Client: The target is a bacterial steroid delta-isomerase, with this sequence: MIFKNGEGFKPDEIIQNTPQDLAQIQLNAYNAKDIESFLAVYSNDVEVYEFPDKLLYKGIEKMRETYQPFFKSSPELHCKLVNRIVNGNYVIDQELITGNPRKPEINATAMYEVDGGLIKKIWFLKLP

The starting design is a 68-residue minibinder: QLSEEEIEEMIDENLEEFLDALDELGLTEETFKELLKKLRKKFKDEKIWKLFVKRAESAFIAYYKYGQ

Modelled complex:
Amino acid sequence: MIFKNGEGFKPDEIIQNTPQDLAQIQLNAYNAKDIESFLAVYSNDVEVYEFPDKLLYKGIEKMRETYQPFFKSSPELHCKLVNRIVNGNYVIDQELITGNPRKPEINATAMYEVDGGLIKKIWFLKLP
Amino acid sequence: QLSEEEIEEMIDENLEEFLDALDELGLTEETFKELLKKLRKKFKDEKIWKLFVKRAESAFIAYYKYGQ
Repeated sequence: MIFKNGEGFKPDEIIQNTPQDLAQIQLNAYNAKDIESFLAVYSNDVEVYEFPDKLLYKGIEKMRETYQPFFKSSPELHCKLVNRIVNGNYVIDQELITGNPRKPEINATAMYEVDGGLIKKIWFLKLP
Repeated sequence: QLSEEEIEEMIDENLEEFLDALDELGLTEETFKELLKKLRKKFKDEKIWKLFVKRAESAFIAYYKYGQ
């Protein structure tokens, strides 16, 4: 419940940068294809893995190189949050992604580790 | 003696062709590596080749492996 600016509503705005807030901010930025808002919730040294331990890349600059052209090429990109699990500084999101020009429908699962108010690590489950 | 714009266009065209071929052949590490070997001859400049490979890896991650 993060979409009101009135009195008594905004638990997310009042409780700034919870792990689930960070996950939601990057999801919203992804759906807006807004690269700067997307990158803003990740640490400079973010690590991105294929679960359990295969490092795909490290660093915010590599993340920009991965997502910026993808956002530009994918004007209909949309990620629907299907389920979210929050446990301490971890968030696990189940997502349905459409509008990818090369893969019409993606069922994705991502886990985020938050530290110091930023996402430090991501694990993606291998797609079937 | 390609300009930066010509290098980017060359990479974009070959990347599109690469991804099209990958869609046809199947999404495996073996298929990815085989297609890179076939494209190697198109890139005489080692720096441009390394840039293409980097772009192909990033595109593979973004479009196919994980969705996000």

Where does it sit?

Consultant: The binder's first helix lines up E16, L19, D20 and D23 against R102, in a target loop. Its second helix pairs E29 with the target's K54. Its third helix meets the target's Y57, E65, F70, E50 and the same loop, while its tail reaches the target's Q26, Y30, Y112 and F124. Every structure and outcome here comes from computation, with nothing measured in an assay.

Client: What does Y to M at position 63, in the third helix, do?

Consultant: It ranks worse than the starting design. The binder's Y63 lies against the target's F70, P101 and R102, hydrogen bonds to S73, and makes a backbone hydrogen bond with N100. With methionine, the binder has no reliable placement. Losing both ring and hydroxyl is a plausible cause.

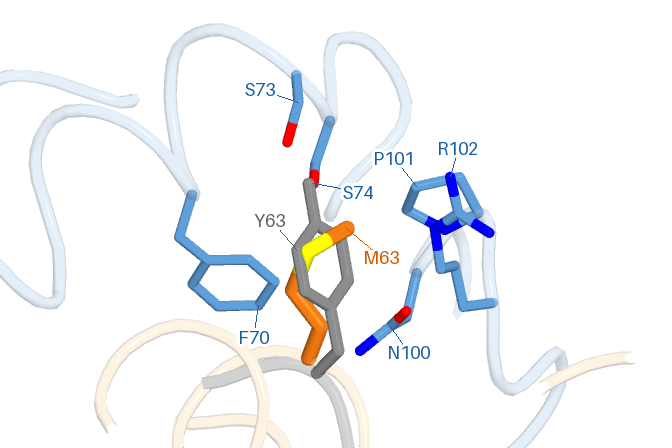
Y to M at binder position 63 near the target's F70, S73 and R102, with the old side chain gray, the new one orange and target residues blue. In every panel, a dashed line is a polar contact in that particular model; the text goes by what most predictions agree on, which may be fewer bonds.

Client: And L to Y at position 19, in the first helix?

Consultant: That is predicted to weaken binding. The binder's L19 rests against the target's R102, and with tyrosine the binding mode becomes uncertain. A large ring may crowd the arginine.

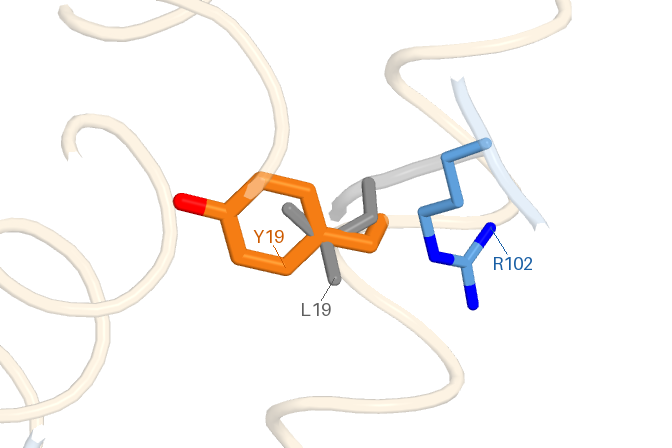
L to Y at binder position 19, beside the target's R102.

Client: How about K to L at position 65?

Consultant: It is predicted to be tolerated, ranking about the same. The binder's K65 forms a salt bridge with the target's E50, whereas leucine only grazes the target's L56 and L127. The binder's Q68 also loses its hydrogen bonds to the target's Q26 and Y112. Those links seem dispensable here, but the edit is not kept.

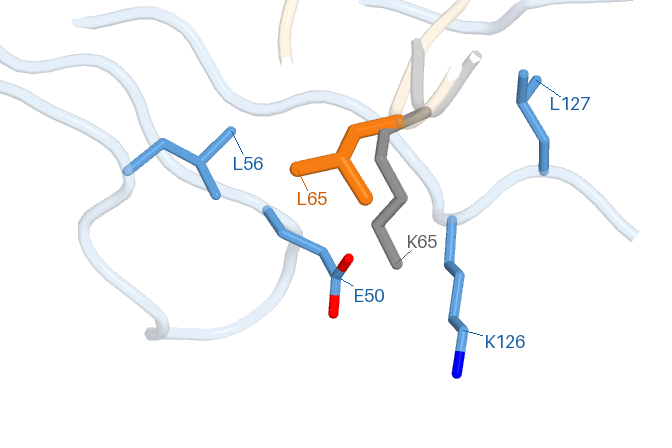
K to L at binder position 65, with the target's E50, L56 and L127.

Client: What happens with Y to L at position 64?

Consultant: Predicted binding is weaker. The binder's Y64 leans on the target's R102, and the leucine variant finds no dependable pose. An aromatic face can suit arginine's flat, charged end in a way leucine cannot.

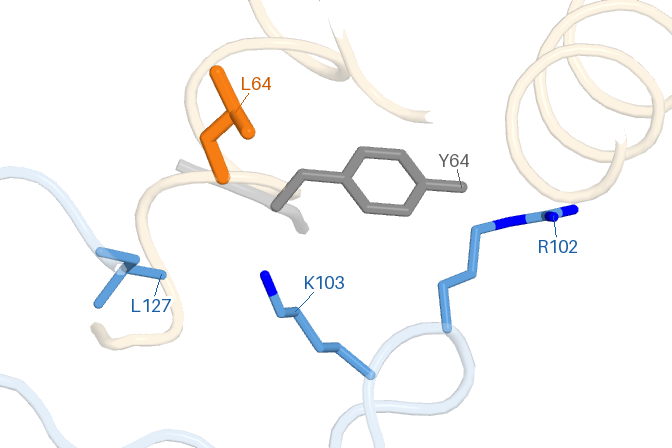
Y to L at binder position 64, laid onto the earlier design's pose, near the target's R102 and K103.

Client: And D to M at position 23?

Consultant: This variant ranks far worse. The binder's D23 makes a salt bridge with the target's R102, which neutral methionine cannot do, and the complex becomes ill-defined. The negative charge probably helps hold the first helix to that loop.

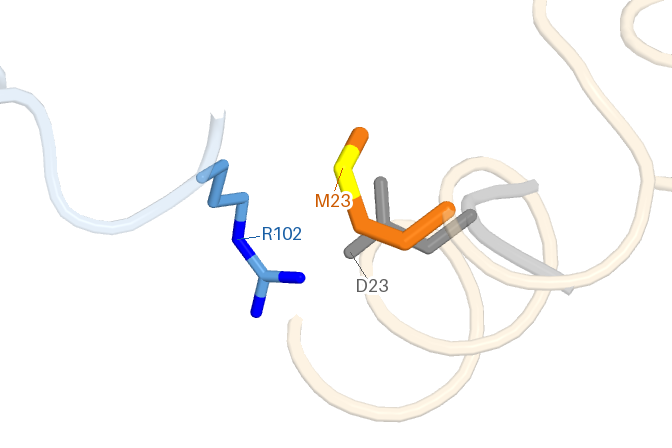
D to M at binder position 23, laid onto the earlier design's pose, beside the target's R102.

Client: What about Y to Q at position 63?

Consultant: It is expected to hurt, and no clear pose emerges. Glutamine can hydrogen bond, but lacks the ring that tyrosine sets against the target's F70 and P101. Polarity alone appears insufficient.

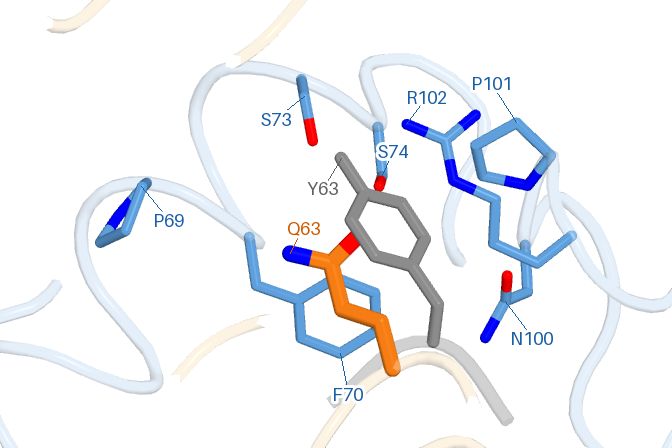
Y to Q at binder position 63, with the target's F70, S73, P101 and R102.

Client: How does Y to W at position 64 fare?

Consultant: It ranks worse. Tryptophan offers an aromatic face, as tyrosine does to the target's R102, yet the binder's placement is doubtful. Since leucine also loses ground, tyrosine's particular size and shape may matter.

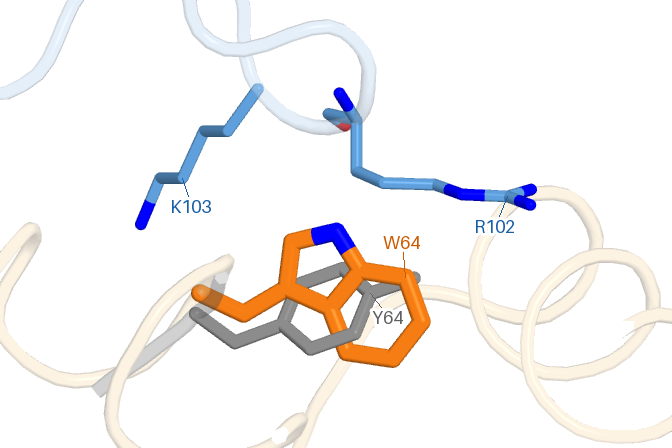
Y to W at binder position 64, near the target's R102 and K103.

Client: And A to R at position 62?

Consultant: The edit is predicted to be damaging. The binder's A62 sits against the target's F70, and with arginine there is no trustworthy pose. A long, charged side chain probably fits badly where a methyl group meets a ring.

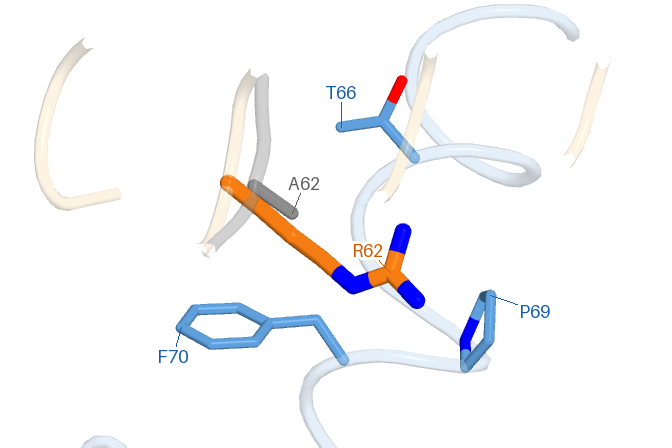
A to R at binder position 62, with the target's T66, P69 and F70.

Client: What does F to L at position 18, in the first helix, do?

Consultant: It is predicted to strengthen binding, and this variant becomes the best design so far. Neither residue makes lasting contact with the target, so the contacts don't explain the gain. Leucine might let the binder's helices fit together differently, but that is a guess.

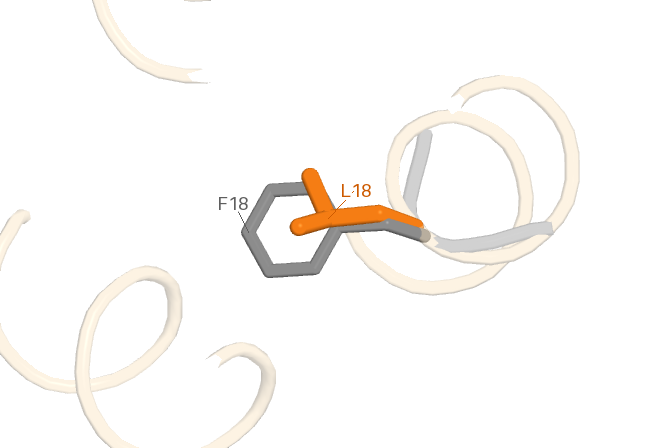
F to L at binder position 18, with no target residue close enough to draw.

Client: With L18 in place, what about Y to F at position 66, in the tail?

Consultant: Predicted binding is essentially unchanged, so tyrosine stays. The binder's Y66 hydrogen bonds to the target's E50 and touches E50, L56 and F124. Phenylalanine keeps only the nonpolar contacts with L56 and F124, suggesting the hydroxyl adds little.

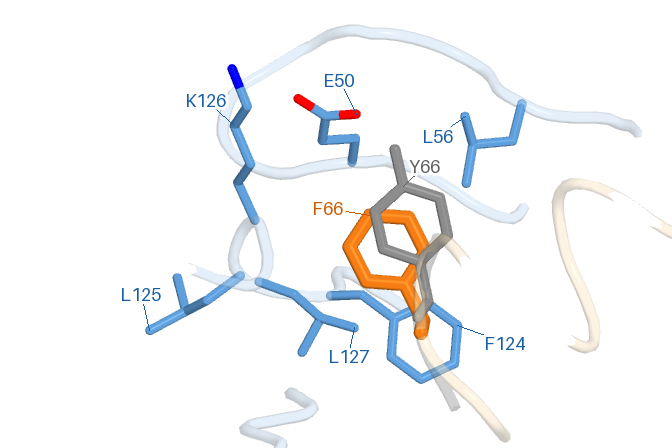
Y to F at binder position 66, with the target's E50, L56 and F124.

Client: And L to F at position 19?

Consultant: That ranks worse than the best design so far. Leucine's contact with the target's R102 gives way to an unresolved pose. Both aromatic replacements lose here, which points to ring size or shape more than to tyrosine's hydroxyl.

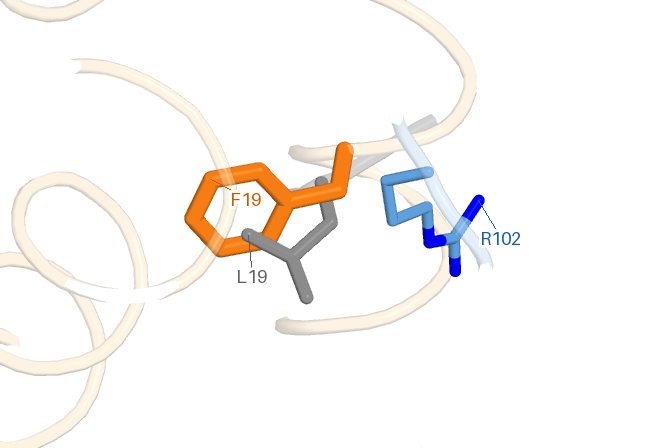
L to F at binder position 19, beside the target's R102.

Client: What about E to R at position 16?

Consultant: Predicted binding is much weaker. The binder's E16 forms a salt bridge with the target's R102, and after the charge reversal the binder has no convincing placement. Attraction has probably turned into repulsion.

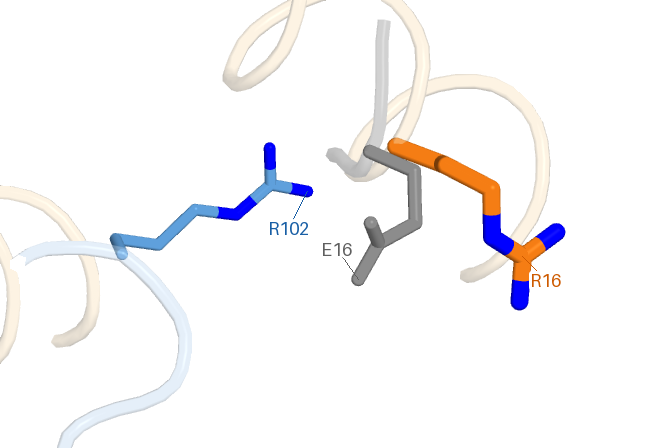
E to R at binder position 16, beside the target's R102.

Client: And Y to W at position 63?

Consultant: It is expected to hurt badly, and the pose is uncertain. Tryptophan is aromatic but bulkier, and has no hydroxyl to offer the target's S73. Taken with methionine and glutamine, this suggests the site favors tyrosine's combination of ring size and polar tip.

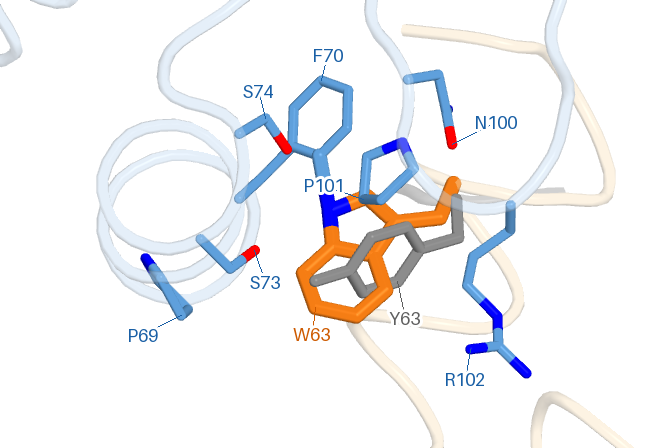
Y to W at binder position 63, with the target's F70, S73, P101 and R102.

Client: How does Y to I at position 66 do?

Consultant: It ranks better and is carried forward alongside L18. Isoleucine gives up tyrosine's contacts with the target's E50 and L56, keeps F124 and gains the target's Y67. The binder's K65 now touches the target's L56. Since phenylalanine makes no difference, the gain likely comes from a compact, branched shape, not simply from dropping the hydroxyl.

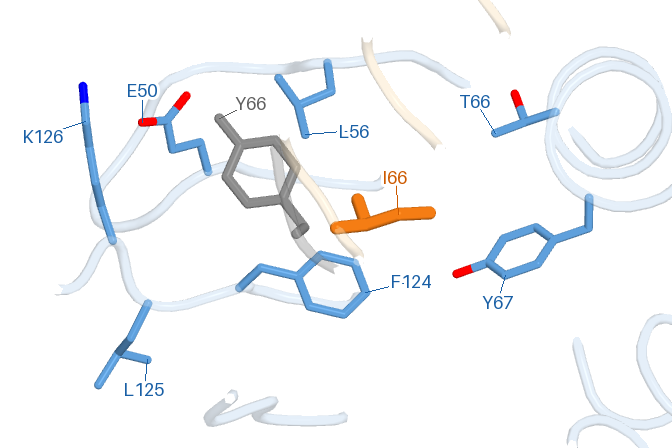
Y to I at binder position 66, with the target's E50, L56, Y67 and F124.

Client: On that design, what does Y to L at position 64 do?

Consultant: It is predicted to weaken binding greatly. Here the binder's Y64 touches the target's R102 and K103, while leucine reaches only R102. The binder's K65 loses the target's L56, and its I66 loses the target's Y67. New contacts, from the binder's S58 to the target's T66 and from its Q68 to the target's F124, don't compensate. Tyrosine may help seat this whole end of the binder.

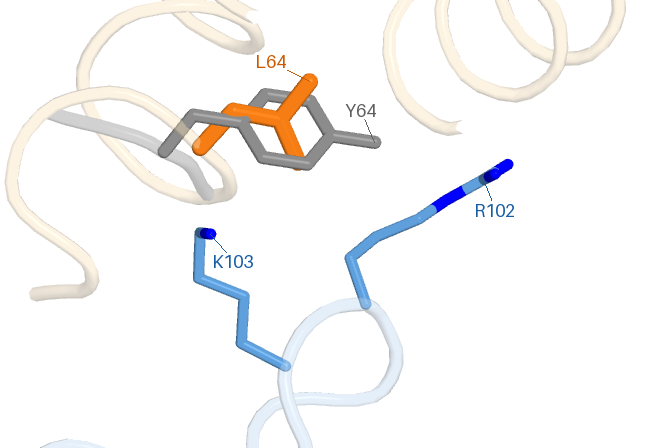
Y to L at binder position 64, near the target's R102 and K103.

Client: And Q to N at position 68, the end of the chain?

Consultant: This is predicted to be advantageous, and it is kept. In the best design so far, the binder's Q68 no longer has a stable contact with the target. Asparagine hydrogen bonds to the target's Q26 and Y112, nestles against Y30, C79 and E95, and makes backbone hydrogen bonds with Y67 and E95. The binder's I61 also gains the target's T66, and its G67 a backbone hydrogen bond with the target's Y67. The shorter amide probably lets the tail settle into this pocket.

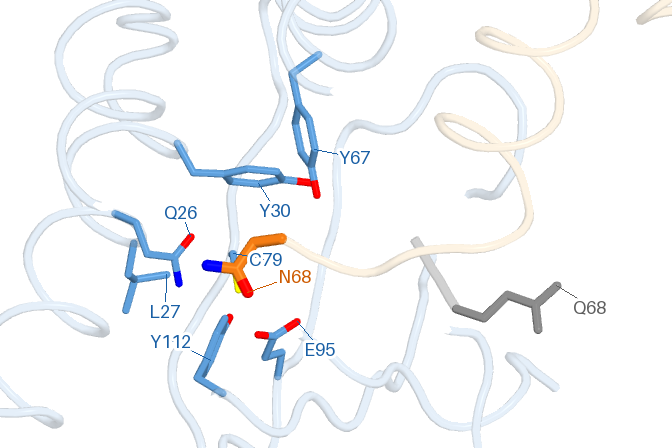
Q to N at binder position 68, the old binder laid onto the new pose, with the target's Q26, Y30, Y67, E95 and Y112.

Client: Which design is best overall?

Consultant: The one with F to L at position 18, Y to I at position 66 and Q to N at position 68. It ranks far better than the start, with a confidently predicted interface: QLSEEEIEEMIDENLEELLDALDELGLTEETFKELLKKLRKKFKDEKIWKLFVKRAESAFIAYYKIGN

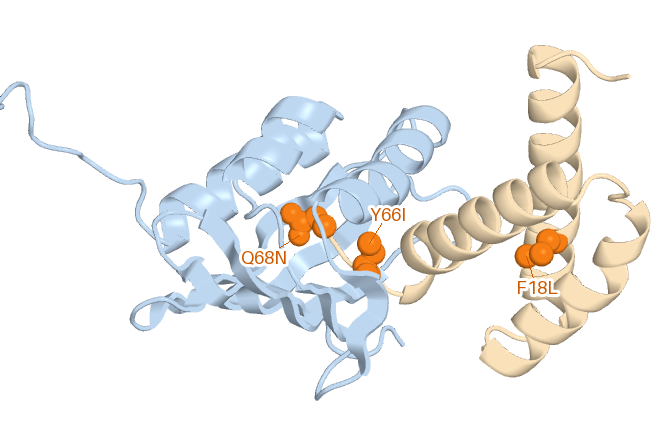
The whole final complex, target pale blue and binder pale orange, with side chains that differ from the start as orange spheres.

Client: So what does this target want from a binder?

Consultant: The predictions favor surrounding the target's R102 with acids at binder positions 16, 20 and 23, though 20 is untested, plus leucine at 19 and tyrosines at 63 and 64. They favor small alanine at 62, against the target's F70. In the tail, they prefer branched, nonpolar isoleucine at 66, by the target's Y67 and F124, and a short amide at 68, by its Q26 and Y112. Leucine is favored at 18 without direct contact, and 65 accepts lysine or leucine.

They argue against reversing the charge at 16, removing it at 23, aromatic rings at 19, arginine at 62, and replacing the tyrosine at 63 or 64, even with tryptophan.